Design review: a minibinder against an actinomycete Sigma-E family factor

A lone tyrosine stands among the leucines, valines and arginines of this site on an RNA polymerase sigma-70 factor (Sigma-E family) from Actinomycetes. The binder is a three-helix protein of 64 residues. All structures and binding effects here are computed predictions, not measurements.

Target sequence: MRGELEEAFRAMAATEMAPLRRFARSLTRDPHRADDLVQTALERMYMAWPRTHAVTDPGAYLRTVVVRLAVSESRRPWRREYSTDALPEQPYETGGASATRLDLTRALAVLTVKQRALVVLRYIEDRSVAEVAEVLGVSQGTVKRQCADAVAKLRRVLGNDFLDDPPEDRGSSRTATAVPQSPSGGNR

Starting binder: MSLVERARRVKEELREEVRRGELHPDMVPPIFAYLIHEAREAGDEEAVREIDRILDELLDEIDR

Structure prediction before any mutation:
């Protein structure tokens, strides 16, 4: 690949490098691994560039490769590589805020790479359901379900601990989701 | 408690859990994606920007 196609590839790579690196870092906190994902995705794009440059969204293609590589490596338990000398579990009480925090943190550790990519693409990158479906190679219905599942897990960890009983300032709500579903306490 | 104040508390707790090996650091961006989602649903664009900044601070701290 030489000449105008190579110049076009270099211009695309210059535009996409920083956003792609941020995306890769959002899937893995190992900076060497994040750089390897970016490099591999760009190499694959380069090899495919003569066939795809006119018809492919490069940002979506590059993110697809990064996710596929990250999924392929996720079969190893990530926890062993980061916590080999961890202290024994901390004391906690069942049914308290402390017990809830510890148990729910462990539950968050089981979000799949795809679910992590989903919520990052949807909410940090603010991409539409259709754009995320294209990146992940799944239906829009699958994106909606998987995103809802991931959000429900995240809400249970964060909402229960940091949302006290109903806040008093919900009166500016325009959505139905914050409506009191039933008065607690049974008295009205 | 404002969404920004909540994100600051979450930042401090997650930094400690990652340091202790109780939370894999790959979970930090998804947790903040949820917080940004909440701020966007509330229509609070300033909170969205501030929570995104808090995420970047946390990521830099745990990369050290």
């Amino acid at each position: 690949m030489r000449g105008e196609l190579e110049e076009a590839f270099r211009a695309m790579a210059a535009t996409e490098m920083a956003p792609l690196r941020r995306f890769a870092r959002s899937l893995t906190r190992d900076p060497h691994r994040a750089d390897d994902l970016v490099q591999t995705a760009l190499e694959r794009m380069y090899m495919a560039w003569p066939r795809t440059h006119a018809v492919t969204d490069p940002g979506a293609y590059l993110r697809t490769v990064v996710v596929r590589l990250a999924v392929s490596e996720s079969r190893r338990p990530w926890r062993r590589e980061y916590s080999t000398d961890a202290l024994p579990e901390q004391p906690y009480e069942t049914g308290g805020a402390s017990a809830t925090r510890l148990d729910l943190t462990r539950a968050l550790a089981v979000l799949t790479v795809k679910q992590r990519a989903l919520v990052v693409l949807r909410y940090i990158e603010d991409r539409s359901v259709a754009e995320v479906a294209e990146v992940l190679g799944v239906s829009q219905g699958t994106v909606k379900r998987q995103c809802a599942d991931a959000v429900a897990k995240l809400r249970r960890v964060l909402g229960n601990d940091f949302l006290d009983d109903p806040p008093e300032d919900r009166g500016s709500s325009r959505t139905a989701t914050a409506v009191p579903q039933s008065p607690s306490g049974g008295n009205r | 408690m404002s969404l920004v104040e909540r994100a600051r508390r979450v930042k401090e707790e997650l930094r400690e859990e990652v340091r202790r090996g109780e939370l894999h650091p790959d979970m930090v961006p998804p947790i903040f994606a949820y917080l940004i989602h909440e701020a966007r649903e509330a229509g609070d664009e300033e909170a969205v920007r501030e929570i995104d900044r808090i995420l970047d601070e946390l990521l830099d701290e745990i990369d050290r």

That tyrosine is target Y123. The binder's second helix lies against it and across a hydrophobic surface that includes target L108, V119, I124 and L158. The first helix reaches target R101 and F162, and the third faces target R22, R25 and R29. Each candidate mutates the incumbent, the best binder so far, and is compared with it.

1. M to A at position 27 is predicted to bind more weakly. Methionine rests against target L108, A109, L111 and R116, whereas alanine reaches only L108, probably leaving this spot underfilled.

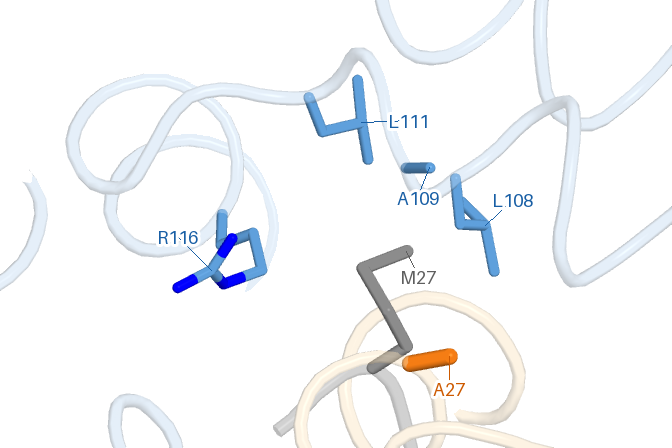
M to A at position 27, with the old side chain gray, the new one orange, and target L108, A109, L111 and R116 blue. In every panel, a dashed line is a polar contact in that particular model; only those that persist from model to model count as bonds in the text.

2. E to I at position 13 with L to A at position 59 is predicted to be neutral. Position 13 loses target F162, and position 59 gives up its backbone hydrogen bond and most of its contact with target R29. Binder V10 newly meets target L163, which may compensate. The starting design remains the incumbent.

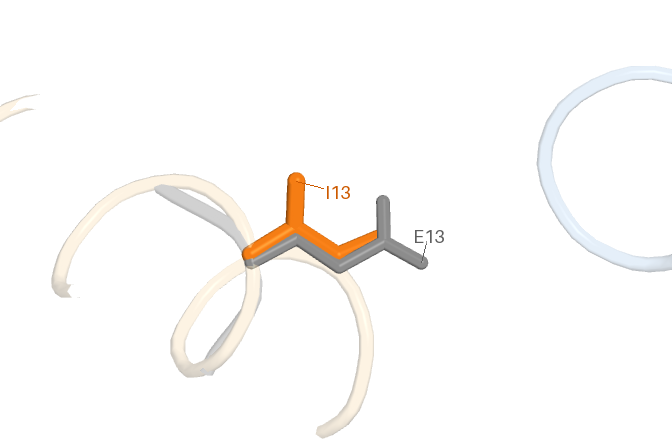
E to I at position 13, with the old binder laid onto the new pose and no target residue near enough to draw.

3. With D to E at position 26 and D to Q at position 56, predicted binding is weaker. Binder D26 forms a salt bridge with target R116 and a hydrogen bond to the backbone of target R29, while binder D56 pairs with target R22. The replacements stay in contact but lose these polar bonds, a likely source of the cost.

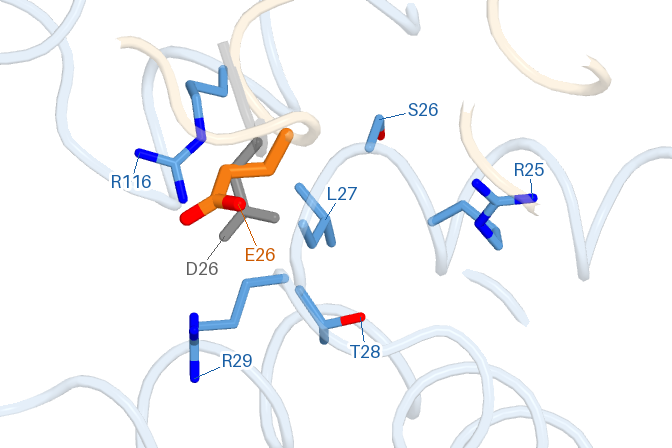
D to E at position 26, beside target R25, T28, R29 and R116.

4. Y to L at position 34 with I to T at position 36 is expected to give a much weaker binder. In the incumbent, Y34 lies against target V151, L154, R155 and L158, while I36 only grazes target Y123 and I124. The candidate cannot be placed reliably. Loss of the ring is the more plausible cause, though the two mutations are not separated.

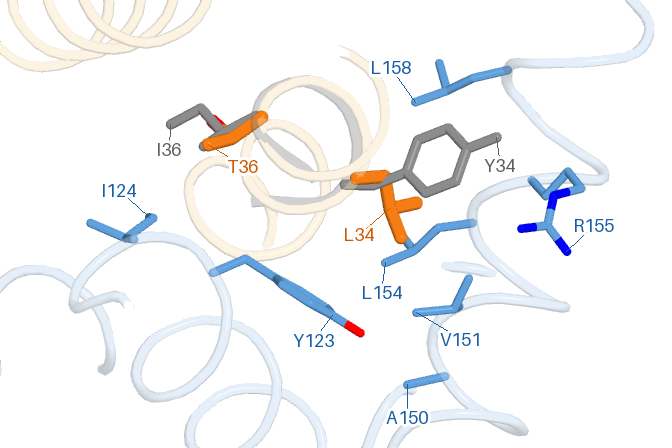
Y to L at position 34 and I to T at position 36, laid onto the incumbent's pose near target Y123, I124, V151 and L158.

5. P to L at position 29, P to I at position 30, Y to N at position 34 and R to F at position 40 are together predicted to be strongly deleterious. The prolines touch target S26 and R116, respectively, and binder R40 bonds to target D126 and the backbone of target Y123. Binder Y34 again loses its ring, but with no dependable pose the blame cannot be assigned.

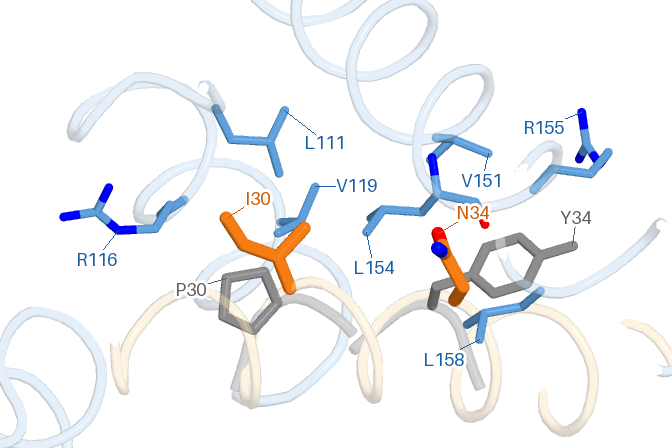
Y to N at position 34 and P to I at position 30, laid onto the incumbent's pose near target R116, V119, L154 and R155.

6. E to R at position 13, P to L at position 30, H to Y at position 37 and L to M at position 58 give a candidate predicted to bind more tightly. Binder R13 adds a hydrogen bond to the backbone of target F162, and binder L30 reaches target V119 as well as R116. Binder Y37 keeps target Y123 and adds V151 and a hydrogen bond to R155, while binder M58 merely brushes target R29. Fuller packing and the new bonds probably outweigh a few contacts lost elsewhere. All four mutations carry forward, with none credited alone.

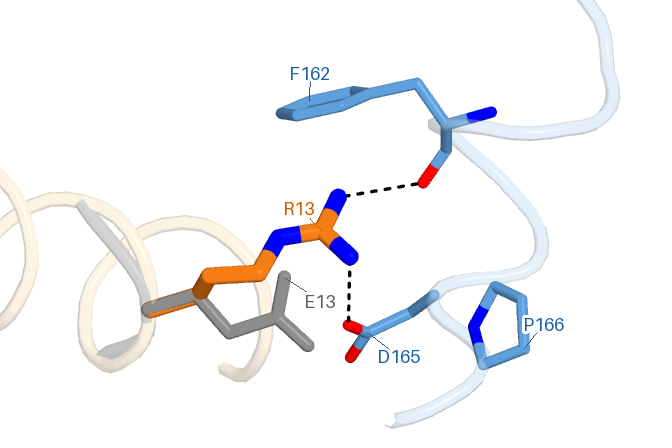
E to R at position 13 near target F162, D165 and P166, with the old binder laid onto the new pose.

7. D to K at position 52 is predicted to be beneficial. Aspartate pairs with target R22, whereas lysine forms a salt bridge with target D126. Binder D26 also gains a salt bridge to target R25. The new pairings appear to suit the site better, and this candidate becomes the incumbent.

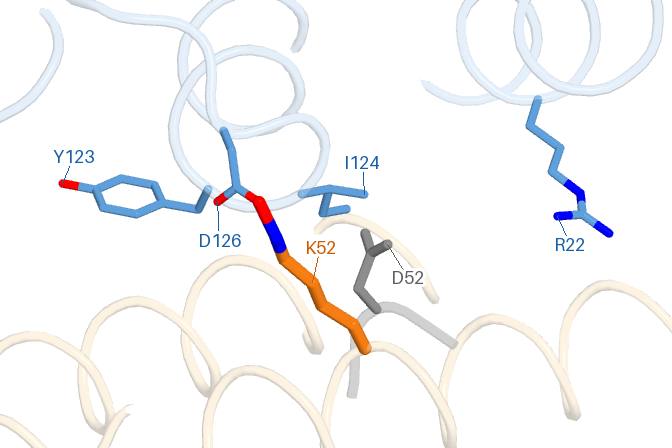
D to K at position 52, with target R22, Y123, I124 and D126.

8. L to K at position 55 leaves predicted binding about the same. Both residues lean on target I124, so lysine's carbon chain can apparently stand in for leucine. The incumbent keeps L55.

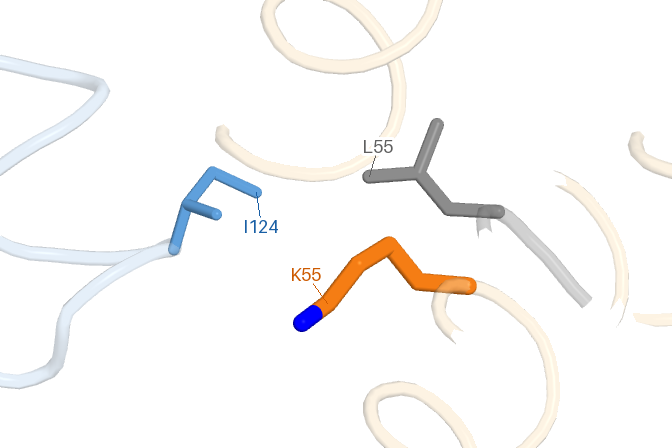
L to K at position 55, beside target I124.

9. M to S at position 27 with I to M at position 31 is predicted to bind more weakly. Serine scarcely reaches target R29 and L108, both of which methionine contacts. Position 31 keeps target L158 but trades L108 for F162. Thinner cover of target L108 from both positions may explain the loss.

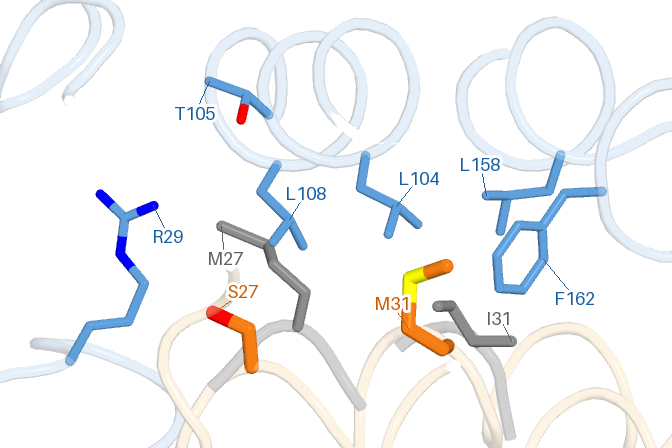
I to M at position 31 and M to S at position 27, among target R29, L108, L158 and F162.

10. With E to D at position 38, predicted binding is much weaker. Glutamate only skims target L163, while aspartate forms a salt bridge with target R155. The binder shifts, however: its H24 loses a hydrogen bond to the backbone of target R29, and its Y34 and L35 leave target L163. The shorter side chain may gain its charge pair at the expense of the wider fit.

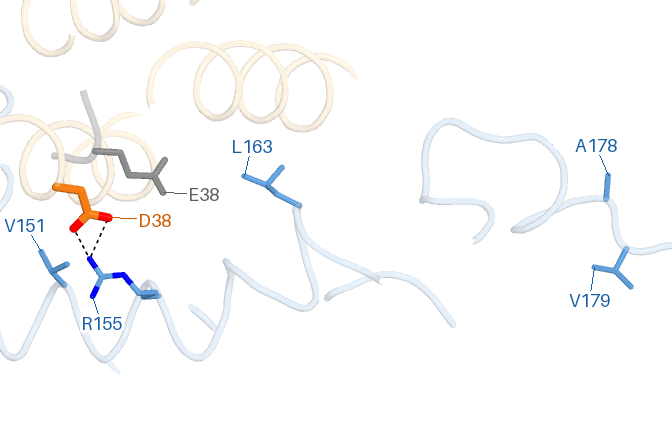
E to D at position 38, near target V151, R155 and L163.

11. M to L at position 27 with Y to A at position 37 is predicted to be deleterious. Leucine keeps target L108 but exchanges R29 for T105. Alanine still touches target Y123 and V151, in an altered pose where binder E38 pairs with target R155 and binder D60 parts from target R22. Either mutation could drive the rearrangement.

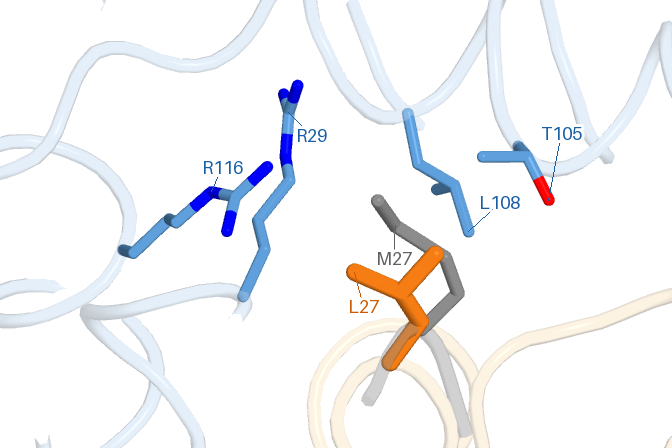
M to L at position 27, with target R29, T105, L108 and R116.

12. L to E at position 59 is predicted to be neutral. Glutamate keeps leucine's contact with target R22 and adds a salt bridge, but binder D60 and D63 lose theirs to the same arginine. The acids seem to compete for one partner, and the mutation is not kept.

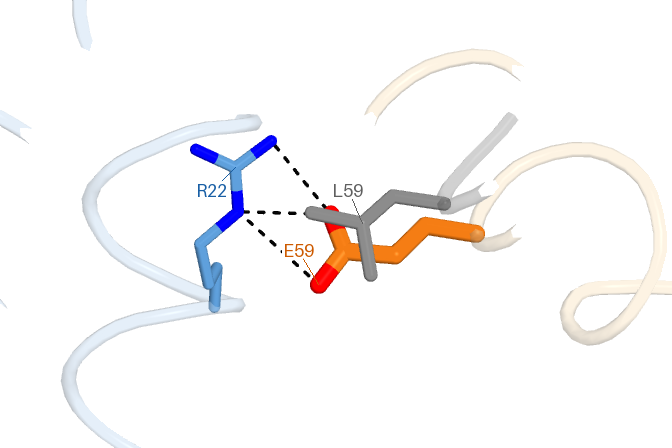
L to E at position 59, beside target R22.

13. R to K at position 13, L to M at position 30, Y to E at position 37 and L to A at position 55 are expected to make a weaker binder. Methionine spreads from target R116 onto L108, V119 and L154, and glutamate hydrogen-bonds to target Y123. Lysine, though, retains only the hydrogen bond to target F162, and alanine loses target I124. The pose moves and binder A33 leaves target V119 and I124, so the losses seem to outweigh the gains.

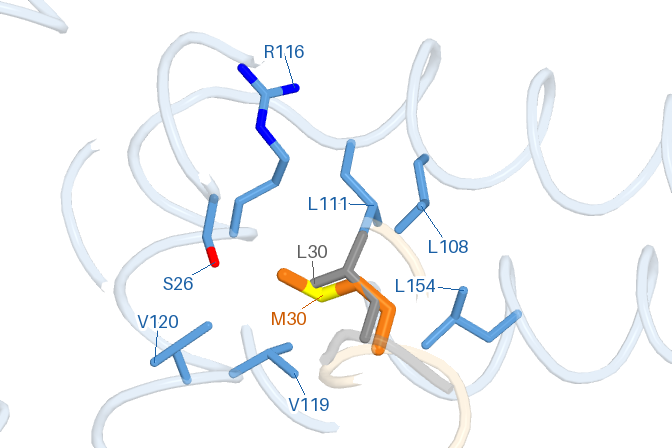
L to M at position 30, among target L108, R116, V119 and L154.

14. D to A at position 26, A to R at position 33, K to Y at position 52 and L to V at position 59 give a candidate predicted to bind far more weakly. No trustworthy pose emerges. The mutations remove the charges that pair with target R25 and D126 and shorten a side chain touching target R22. Arginine may also be too bulky where alanine fits against target V119 and I124.

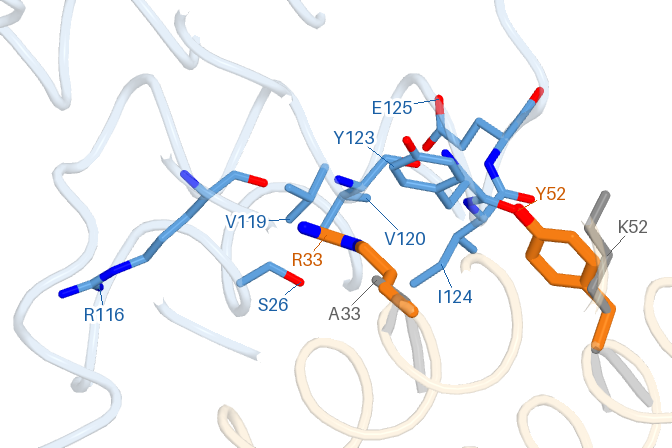
A to R at position 33 and K to Y at position 52, laid onto the incumbent's pose near target V119, Y123 and I124.

15. Y to L at position 37 weakens predicted binding. Leucine meets target Y123 and V151 as tyrosine does, but the binder moves, breaking links from its H24, A33 and D63 to target R29, V119 and R22, respectively. Candidates with alanine or glutamate here also shift, suggesting that tyrosine helps seat the helix.

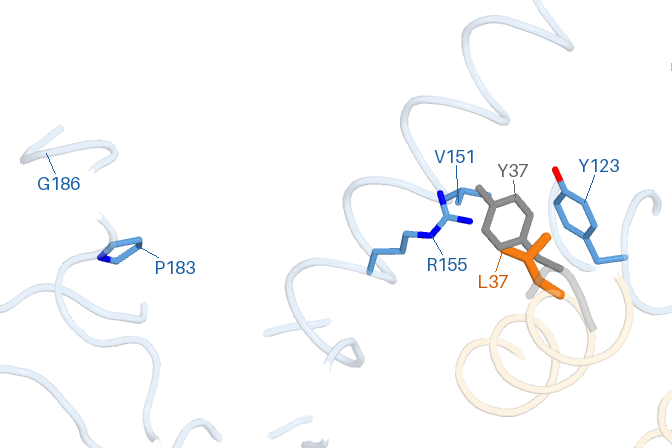
Y to L at position 37, with target Y123, V151 and R155.

16. With D to S at position 26, A to L at position 33, Y to K at position 34 and L to F at position 55, predicted binding is far weaker. The complex cannot be modelled with confidence. Possible causes include losing the salt bridge to target R25, crowding target I124 with two larger side chains, and putting a positive charge where the ring meets target R155 and its hydrophobic neighbors.

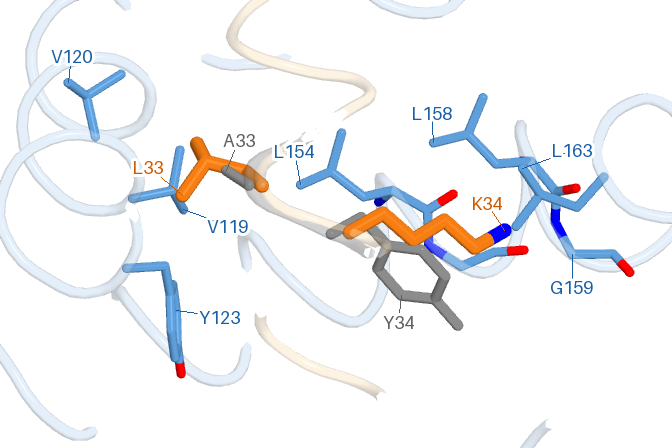
Y to K at position 34 and A to L at position 33, laid onto the incumbent's pose near target V119, L154, R155 and L158.

17. M to E at position 27 with E to R at position 45 is predicted to bind more tightly. Glutamate preserves methionine's contacts with target R29 and L108 and adds salt bridges to target R29 and R116, while binder L30 gains target L111 and L154. Position 45 has no lasting target contact before or after, so E27 is the likelier contributor, though it is not tested alone. Both mutations are kept.

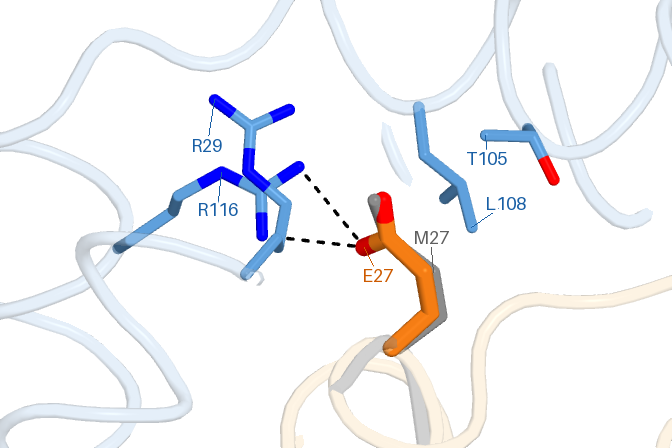
M to E at position 27, with target R29, T105, L108 and R116.

Candidate 17 is the best design overall. It is predicted to bind far more tightly than the starting binder, and its interface is modelled with confidence.

Final binder: MSLVERARRVKERLREEVRRGELHPDEVPLIFAYLIYEAREAGDREAVREIKRILDEMLDEIDR

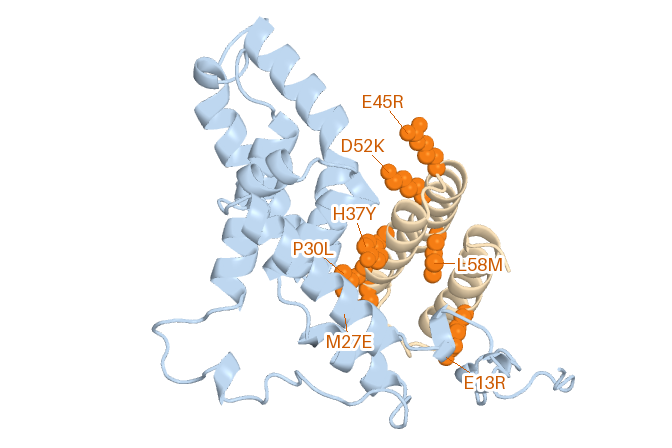
The final complex, with the target pale blue, the binder pale orange and the side chains that differ from the start as orange spheres.

The predictions favor a second helix with a hydrophobic center and charged ends. Binder L30 and I31 cover target L108, L111, V119 and L158. Binder Y34 lies along the target's V151 to L158 stretch, and binder Y37 meets target Y123, where tyrosine outperforms leucine. A small residue seems to suit position 33. Every candidate that replaces binder A33 or Y34 is predicted to bind much more weakly, although each also carries other mutations.

Around that center, the predictions favor complementary charge: binder D26 toward target R25, a long acidic side chain at position 27 toward target R29 and R116, and binder D60 and D63 toward target R22. Basic residues suit positions 40 and 52, near target D126, though in the final model R40 holds that salt bridge and K52 rests on target I124. Positions 55 and 59 tolerate some change. The predictions argue against small residues at position 27, shortening binder E38, and adding salt bridges that displace existing ones or unseat the helix.